# Designing a minibinder for an archaeal ArnR1-like protein

The target is an ArnR1-like winged helix-turn-helix domain-containing protein from Archaea.

Target sequence: MHKKDRRERFDIIYNILTILNNENVYKTILARKAKLDSRSIDKYVNLLQRTNLITVDASKGGRHILKITEKGRAFLNIYEELIRLIRC

Starting minibinder: SENKLILEVFKAFLEIFEDFLPEKDYDEQEYLLMEFLAELAESKEFQKALEKEDAKTAKKLFLKIFKKFFEKYNLEVDEEKFEELKKLILKQ

Predicted starting complex, target first:
Amino acid sequence: MHKKDRRERFDIIYNILTILNNENVYKTILARKAKLDSRSIDKYVNLLQRTNLITVDASKGGRHILKITEKGRAFLNIYEELIRLIRC
Amino acid sequence: SENKLILEVFKAFLEIFEDFLPEKDYDEQEYLLMEFLAELAESKEFQKALEKEDAKTAKKLFLKIFKKFFEKYNLEVDEEKFEELKKLILKQ
């Protein structure tokens, strides 16, 4: 019986979106920057793509480039607003 | 302050959100929570209410978006739990 800390997962999602807000990257680069193993990055990329917070585009050479969407930027903004309020 | 009240509403929501979701698939629960938060983030009316520190409007919009969200995803809304959420959020 596992109950994951949803706050920890959202902190990871926030970090991923922050990285992608600054640059478009391949998944392997994102995993390194976010300090996630391949299984974890696959899970989060799938979740973020499914919610349309990111897109996964095919690039030359068959690798996929990850990009934040406008929805992902809105998510990032509301999350930052709520975090700021919590810390007050 | 109005911002502190909005924070308490959001915190209370997080504590009870999983009570409204099927327990058996944590990945699906996470997906639904993220979609709900994205719906809030995309609501210009909700963002304007937060910017104006209009807690009453923000609370009403939160509940409206919450209920519409559950309808959109064909999720059952336990009316007793929803009334408890409304009381917690609208308490003034």

All structures and binding outcomes here come from computed models, not from measurements.

## Variant 1

How does the starting binder respond to L7->V + E30->P, in helices 1 and 2?

Result: The variant ranks worse and is dropped. Neither it nor the start docks reliably, so contacts cannot explain the difference, although proline generally disrupts a helix.

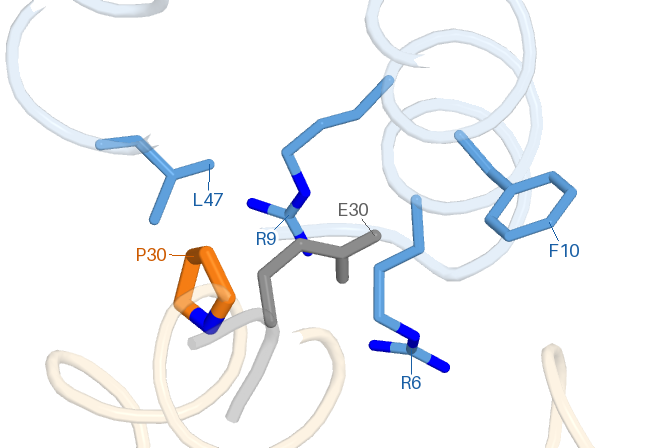
E30->P near target R6, R9, F10 and L47, with the old side chain gray, the new one orange and target residues blue. Only one of the repeated predictions is pictured each time, with dashes for its possible hydrogen bonds; the text goes by what most predictions agree on, which may be fewer bonds.

## Variant 2

What follows from E23->D in a binder loop plus K59->R in helix 4?

Result: The pair is predicted to be beneficial and becomes the working design. A credible pose emerges, with binder R59 lying against target L85 and D23 making no lasting contact. Either conservative substitution could be responsible.

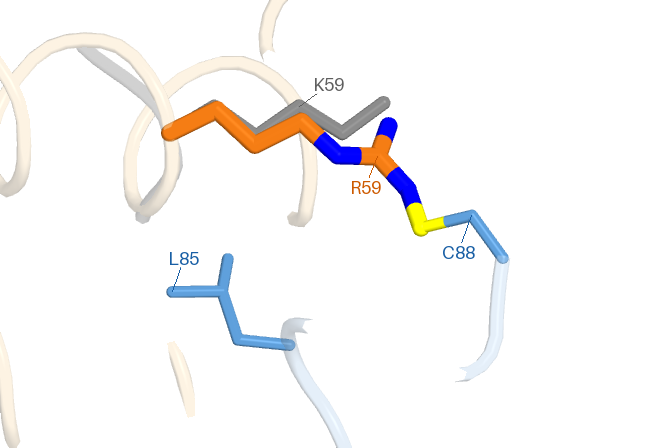
K59->R near target L85 and C88, with the old binder overlaid on the new pose.

## Variant 3

How does A38->Q + K91->L, in helix 2 and a loop, compare with the working design?

Result: It underperforms in silico and is discarded. Binder A38 rests against target K71, while K91 has no persistent partner. The variant's pose is uncertain, perhaps because glutamine crowds a space that suits alanine, though L91 may contribute.

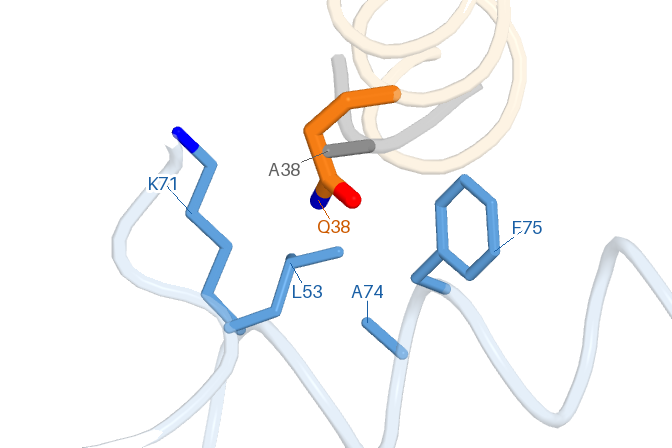
A38->Q beside target L53, K71, A74 and F75.

## Variant 4

What does R59->F do in the binder's helix 4?

Result: The change is predicted to be neutral, so R59 stays. Phenylalanine does not keep arginine's contact with target L85, which suggests that this contact contributes little.

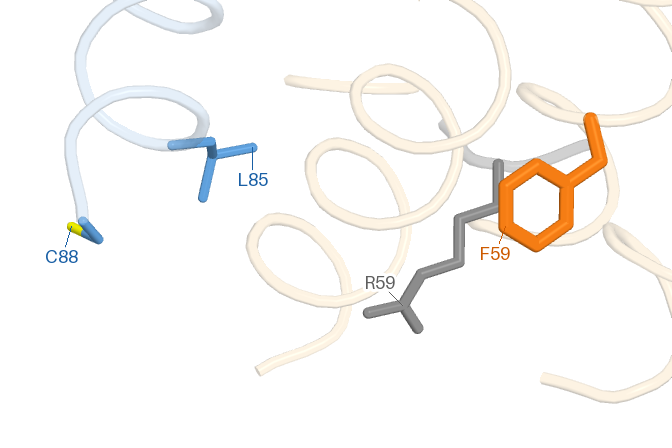
R59->F beside target L85 and C88.

## Variant 5

What is the effect of E18->L + Y26->F, in helices 1 and 2?

Result: The pair is predicted to weaken binding and is set aside. Binder E18 forms a salt bridge with target R6. Binder Y26 hydrogen-bonds to the backbone of target D5 and R6 and leans against R6 and R9. With the carboxylate and hydroxyl gone, no reliable pose remains, plausibly because this basic patch needs polar partners.

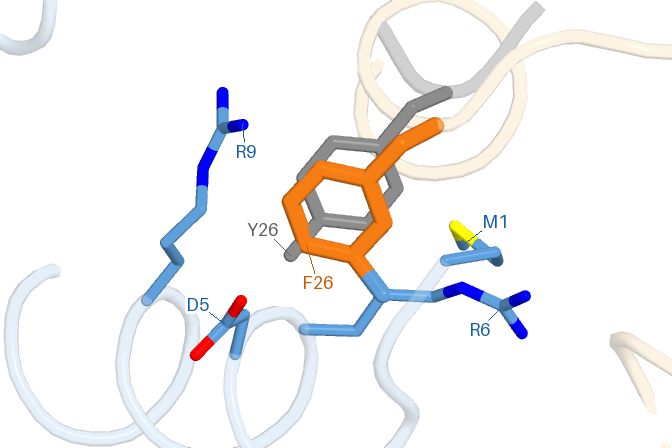
Y26->F near target M1, D5, R6 and R9.

## Variant 6

How does the same binder tyrosine respond to Y26->E alone?

Result: The ranking is about the same, and Y26 is retained. Glutamate gives up tyrosine's backbone hydrogen bonds but touches target M1, hydrogen-bonds to its backbone and forms salt bridges with R6 and R9. The two sets of interactions appear comparable in this setting.

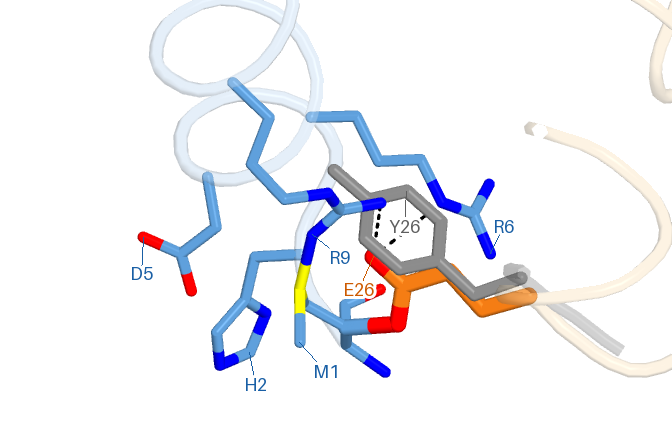
Y26->E among target M1, H2, D5, R6 and R9.

## Variant 7

What happens with R59->H in helix 4?

Result: The variant comes out level in the prediction and is not adopted. The pose shifts, and histidine, like phenylalanine, loses the contact with target L85. Binder position 59 seems tolerant.

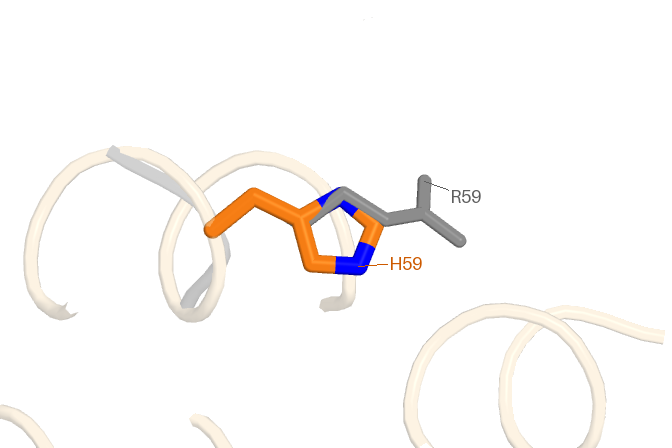
R59->H with the old binder overlaid on the new pose and no target residue near enough to draw.

## Variant 8

How does K11->R + E15->L in helix 1 fare?

Result: It comes out behind in the prediction and is dropped. Binder K11 lies against the like-charged target R7, while E15 forms a salt bridge with target K3. The variant cannot be placed with confidence. Keeping a positive charge while removing a negative one probably suits this basic surface poorly.

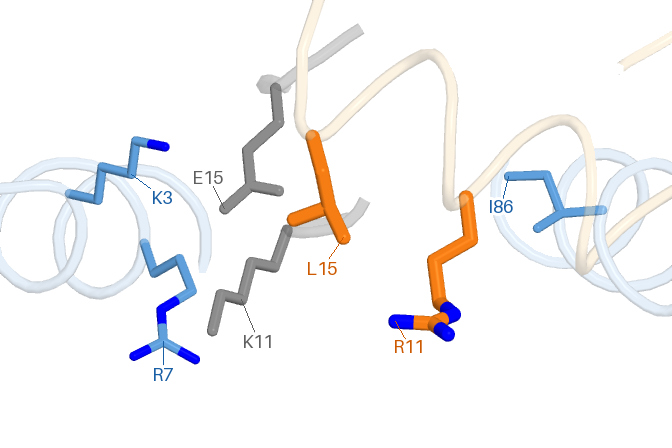
K11->R + E15->L near target K3, R7 and I86, with the variant overlaid on the earlier design's pose.

## Variant 9

What comes of V9->G + M34->I, in helices 1 and 2?

Result: The pair is predicted to strengthen binding greatly and becomes the working design. Binder G9 loses valine's contact with target I83. Binder I34 keeps methionine's contacts with target F10, L47 and F75, and exchanges I13 for T51 and L53. A compact, branched side chain may fit this largely hydrophobic pocket better, but glycine's share of the gain is unknown.

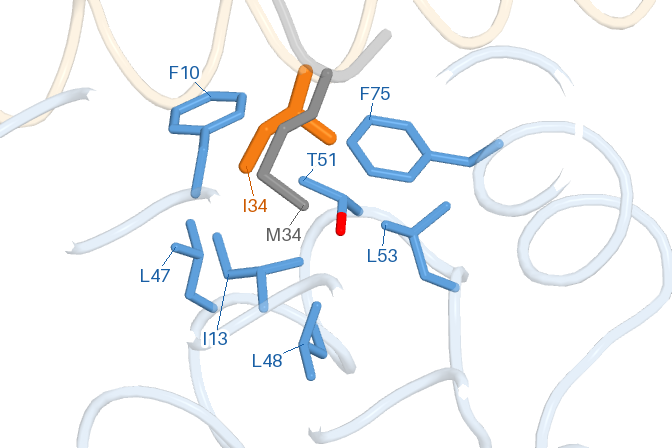
M34->I among target F10, I13, L47, L48, T51, L53 and F75.

## Variant 10

Where does E8->L + I34->E, in helices 1 and 2, rank?

Result: It ranks far worse and is discarded. Binder E8 has no regular partner, whereas I34 fills the pocket around target F10, L47 and F75. The variant has no dependable pose. Burying a carboxylate among nonpolar groups is the likelier cause, though it is not tested alone.

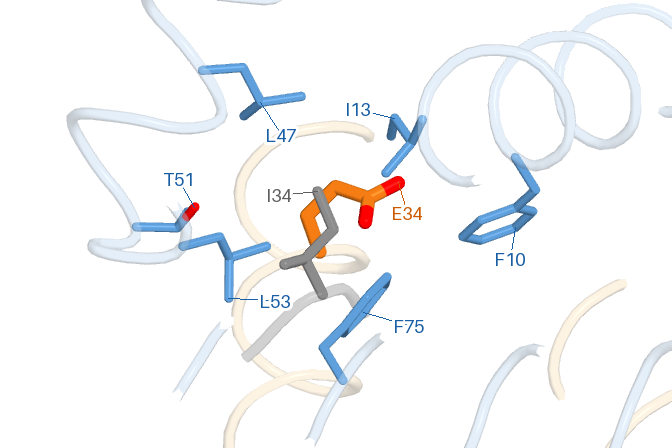
I34->E among target F10, I13, L47, T51, L53 and F75.

## Variant 11

What is predicted for L14->H + E42->K, in helices 1 and 2?

Result: The pair is predicted to be deleterious and is not kept. Binder H14 reaches target R6 and F10, where leucine has no stable contact at this stage, but K42 loses glutamate's contact with target K71. Elsewhere, binder D27 gains a salt bridge with target R9, while binder Y26 and E30 stop touching target R9 and L47, respectively. Repulsion between the lysines may outweigh the gains.

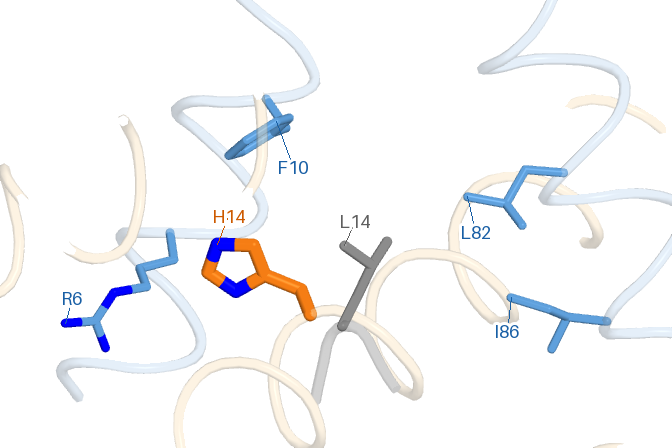
L14->H near target R6, F10, L82 and I86.

## Variant 12

How does the binder respond to K11->Y + E30->D + Y31->Q, across helices 1 and 2?

Result: The variant outperforms the working design in silico and replaces it. Binder Y11 lies against target R7 and hydrogen-bonds to target D11, where lysine has no sustained contact. Binder D30 loses target L47 but keeps F10 and the R9 salt bridge, adding another with R6. Binder Q31 keeps target T51 but loses tyrosine's packing with R50, and binder E35 now touches T51 too. Better pairing with the target's first helix may explain the gain, which belongs to the whole set.

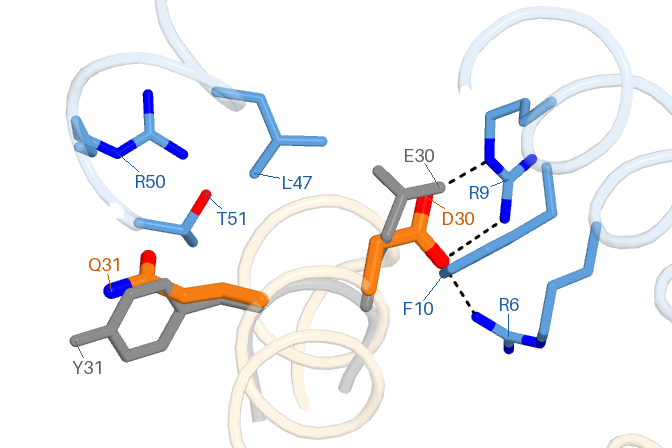
E30->D and Y31->Q near target R6, R9, F10, L47, R50 and T51.

## Variant 13

What does D27->E + D30->E + L37->H do in helix 2?

Result: The set ranks worse and is dropped. Binder E27 loses aspartate's salt bridge with target R50. Binder E30 regains target L47 and keeps R9 and F10, but loses the R6 bridge. Binder H37 keeps leucine's contacts with target F75 and L82 but not I78, and binder E35 leaves target T51. The longer acids may be poorly positioned, or histidine too polar for its surroundings.

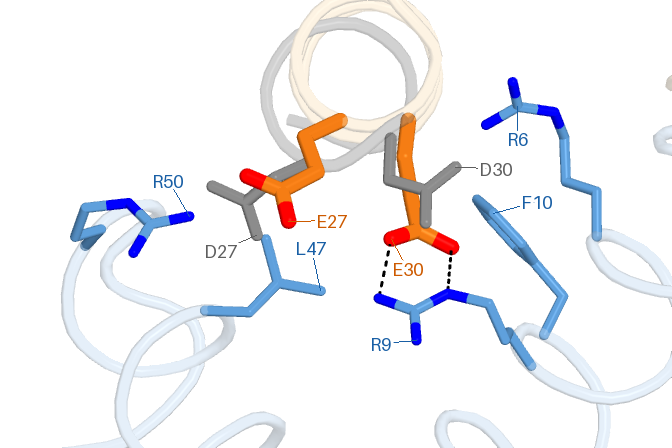
D30->E and D27->E near target R6, R9, F10, L47 and R50.

## Variant 14

How does Y26->E in helix 2 fare in the present working design?

Result: This time it comes out ahead in the prediction and is carried forward. Tyrosine touches target H2 and R9, while glutamate leaves H2 and adds a salt bridge with R9. Binder L7 and F10 gain target I83, and binder E18 gains target R6. Binder F10, F13 and E35 lose target F10, L82 and T51, respectively. Tyrosine no longer has its earlier backbone hydrogen bonds to give up, which may be why a once neutral exchange now helps.

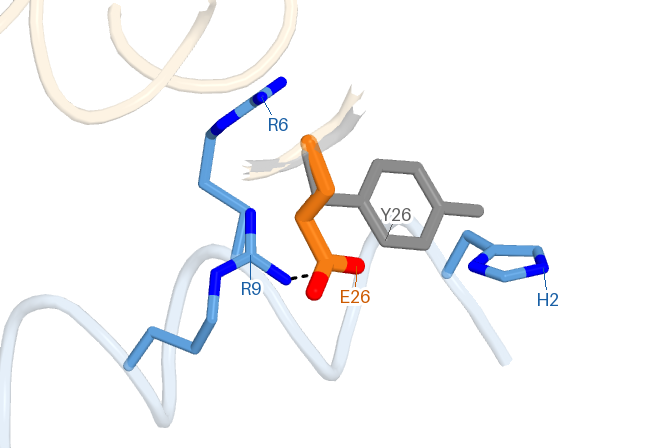
Y26->E near target H2, R6 and R9.

## Variant 15

What follows from L14->D in helix 1 plus Q92->E at the binder's C-terminus?

Result: The pair is predicted to weaken binding and is set aside. Binder D14 keeps leucine's contact with target R6 and adds a salt bridge. However, E92 loses glutamine's packing with target I86 and R87 and its hydrogen bond to the R87 backbone. Binder L7, E8 and E18 also lose contacts with target I83, R7 and R6, respectively. The new bridge apparently cannot offset these losses.

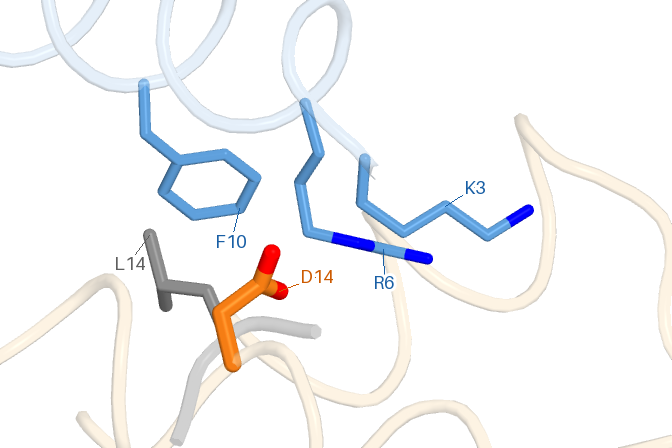
L14->D near target K3, R6 and F10.

## Variant 16

How does L14->P + E35->V, in helices 1 and 2, compare?

Result: It falls far behind in the prediction and is discarded. Binder P14 loses leucine's contact with target R6, and V35 loses glutamate's salt bridge with target K71. Binder E8, F13 and L40 also part from target R7, I86 and L82, respectively. A proline-distorted helix could spread damage this way, though the lost charge may matter too.

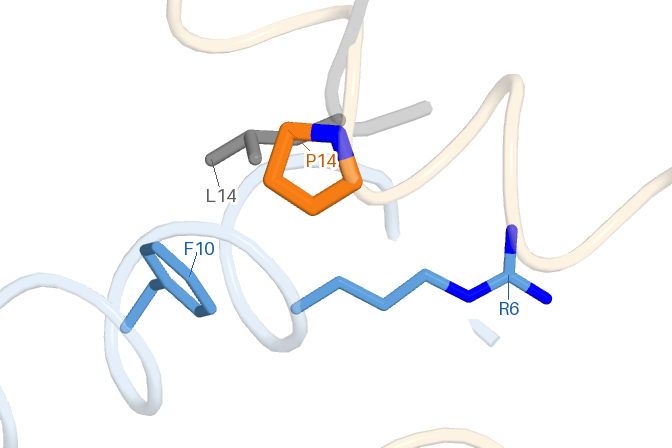
L14->P near target R6 and F10.

## Variant 17

What is the effect of I6->M + E15->D in helix 1?

Result: The pair is predicted to be beneficial and is kept. Binder position 6 only grazes the target, at I83 and I86 before and at I83 and R87 after. Binder D15, like glutamate, touches target K3 and forms a salt bridge with R7, while binder E8 loses its bridge with R7. These contacts do not explain the gain.

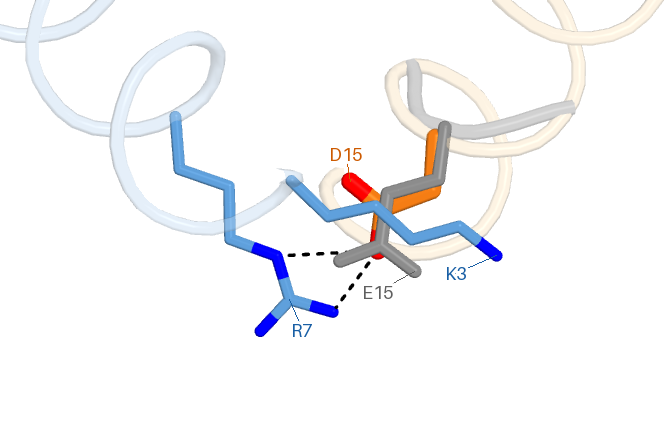
E15->D near target K3 and R7.

## What this target wants from a binder

Variant 17 is the best design overall, ranking far better than the start, with a confidently predicted interface. It carries I6->M + V9->G + K11->Y + E15->D + E23->D + Y26->E + E30->D + Y31->Q + M34->I + K59->R.

Final sequence: SENKLMLEGFYAFLDIFEDFLPDKDEDEQDQLLIEFLAELAESKEFQKALEKEDAKTARKLFLKIFKKFFEKYNLEVDEEKFEELKKLILKQ

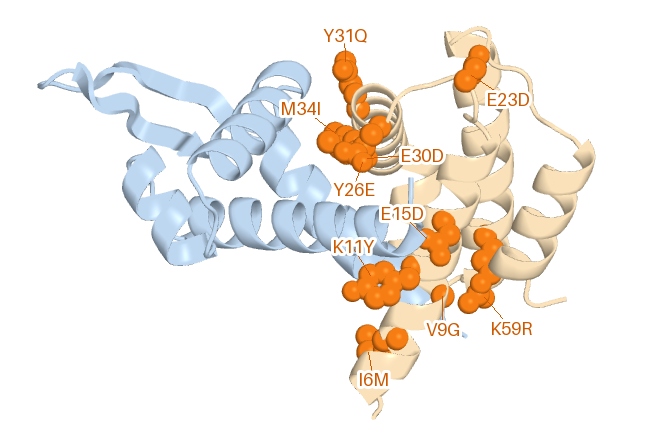
The final complex, with the target pale blue, the binder pale orange and side chains that differ from the start as orange spheres.

The predictions favor a hydrophobic center. Binder I34 fills the pocket of target F10, L47, T51, L53 and F75, with binder L33 and L37 alongside. Binder L7, F10, F13, L40, F46, F62, L88 and I89 cover the target's nonpolar stretch from I78 to I86, although most of these are never varied.

Around that center, the models favor acids facing the target's basic residues. Binder D15, E18, D19, E26 and D30 pair with target K3, R6, R7 and R9, while binder D27 pairs with target R50 and binder E35 with target K71. Binder Y11 and Q31 add hydrogen bonds to target D11 and R50. Position 59 tolerates several side chains.

The predictions disfavor charge at binder position 34, proline within helices 1 and 2, and nonpolar replacements for the salt-bridging acids. They may also disfavor bulk at 38, histidine at 37 and lysine at 42. All these warnings are inferred from combined substitutions.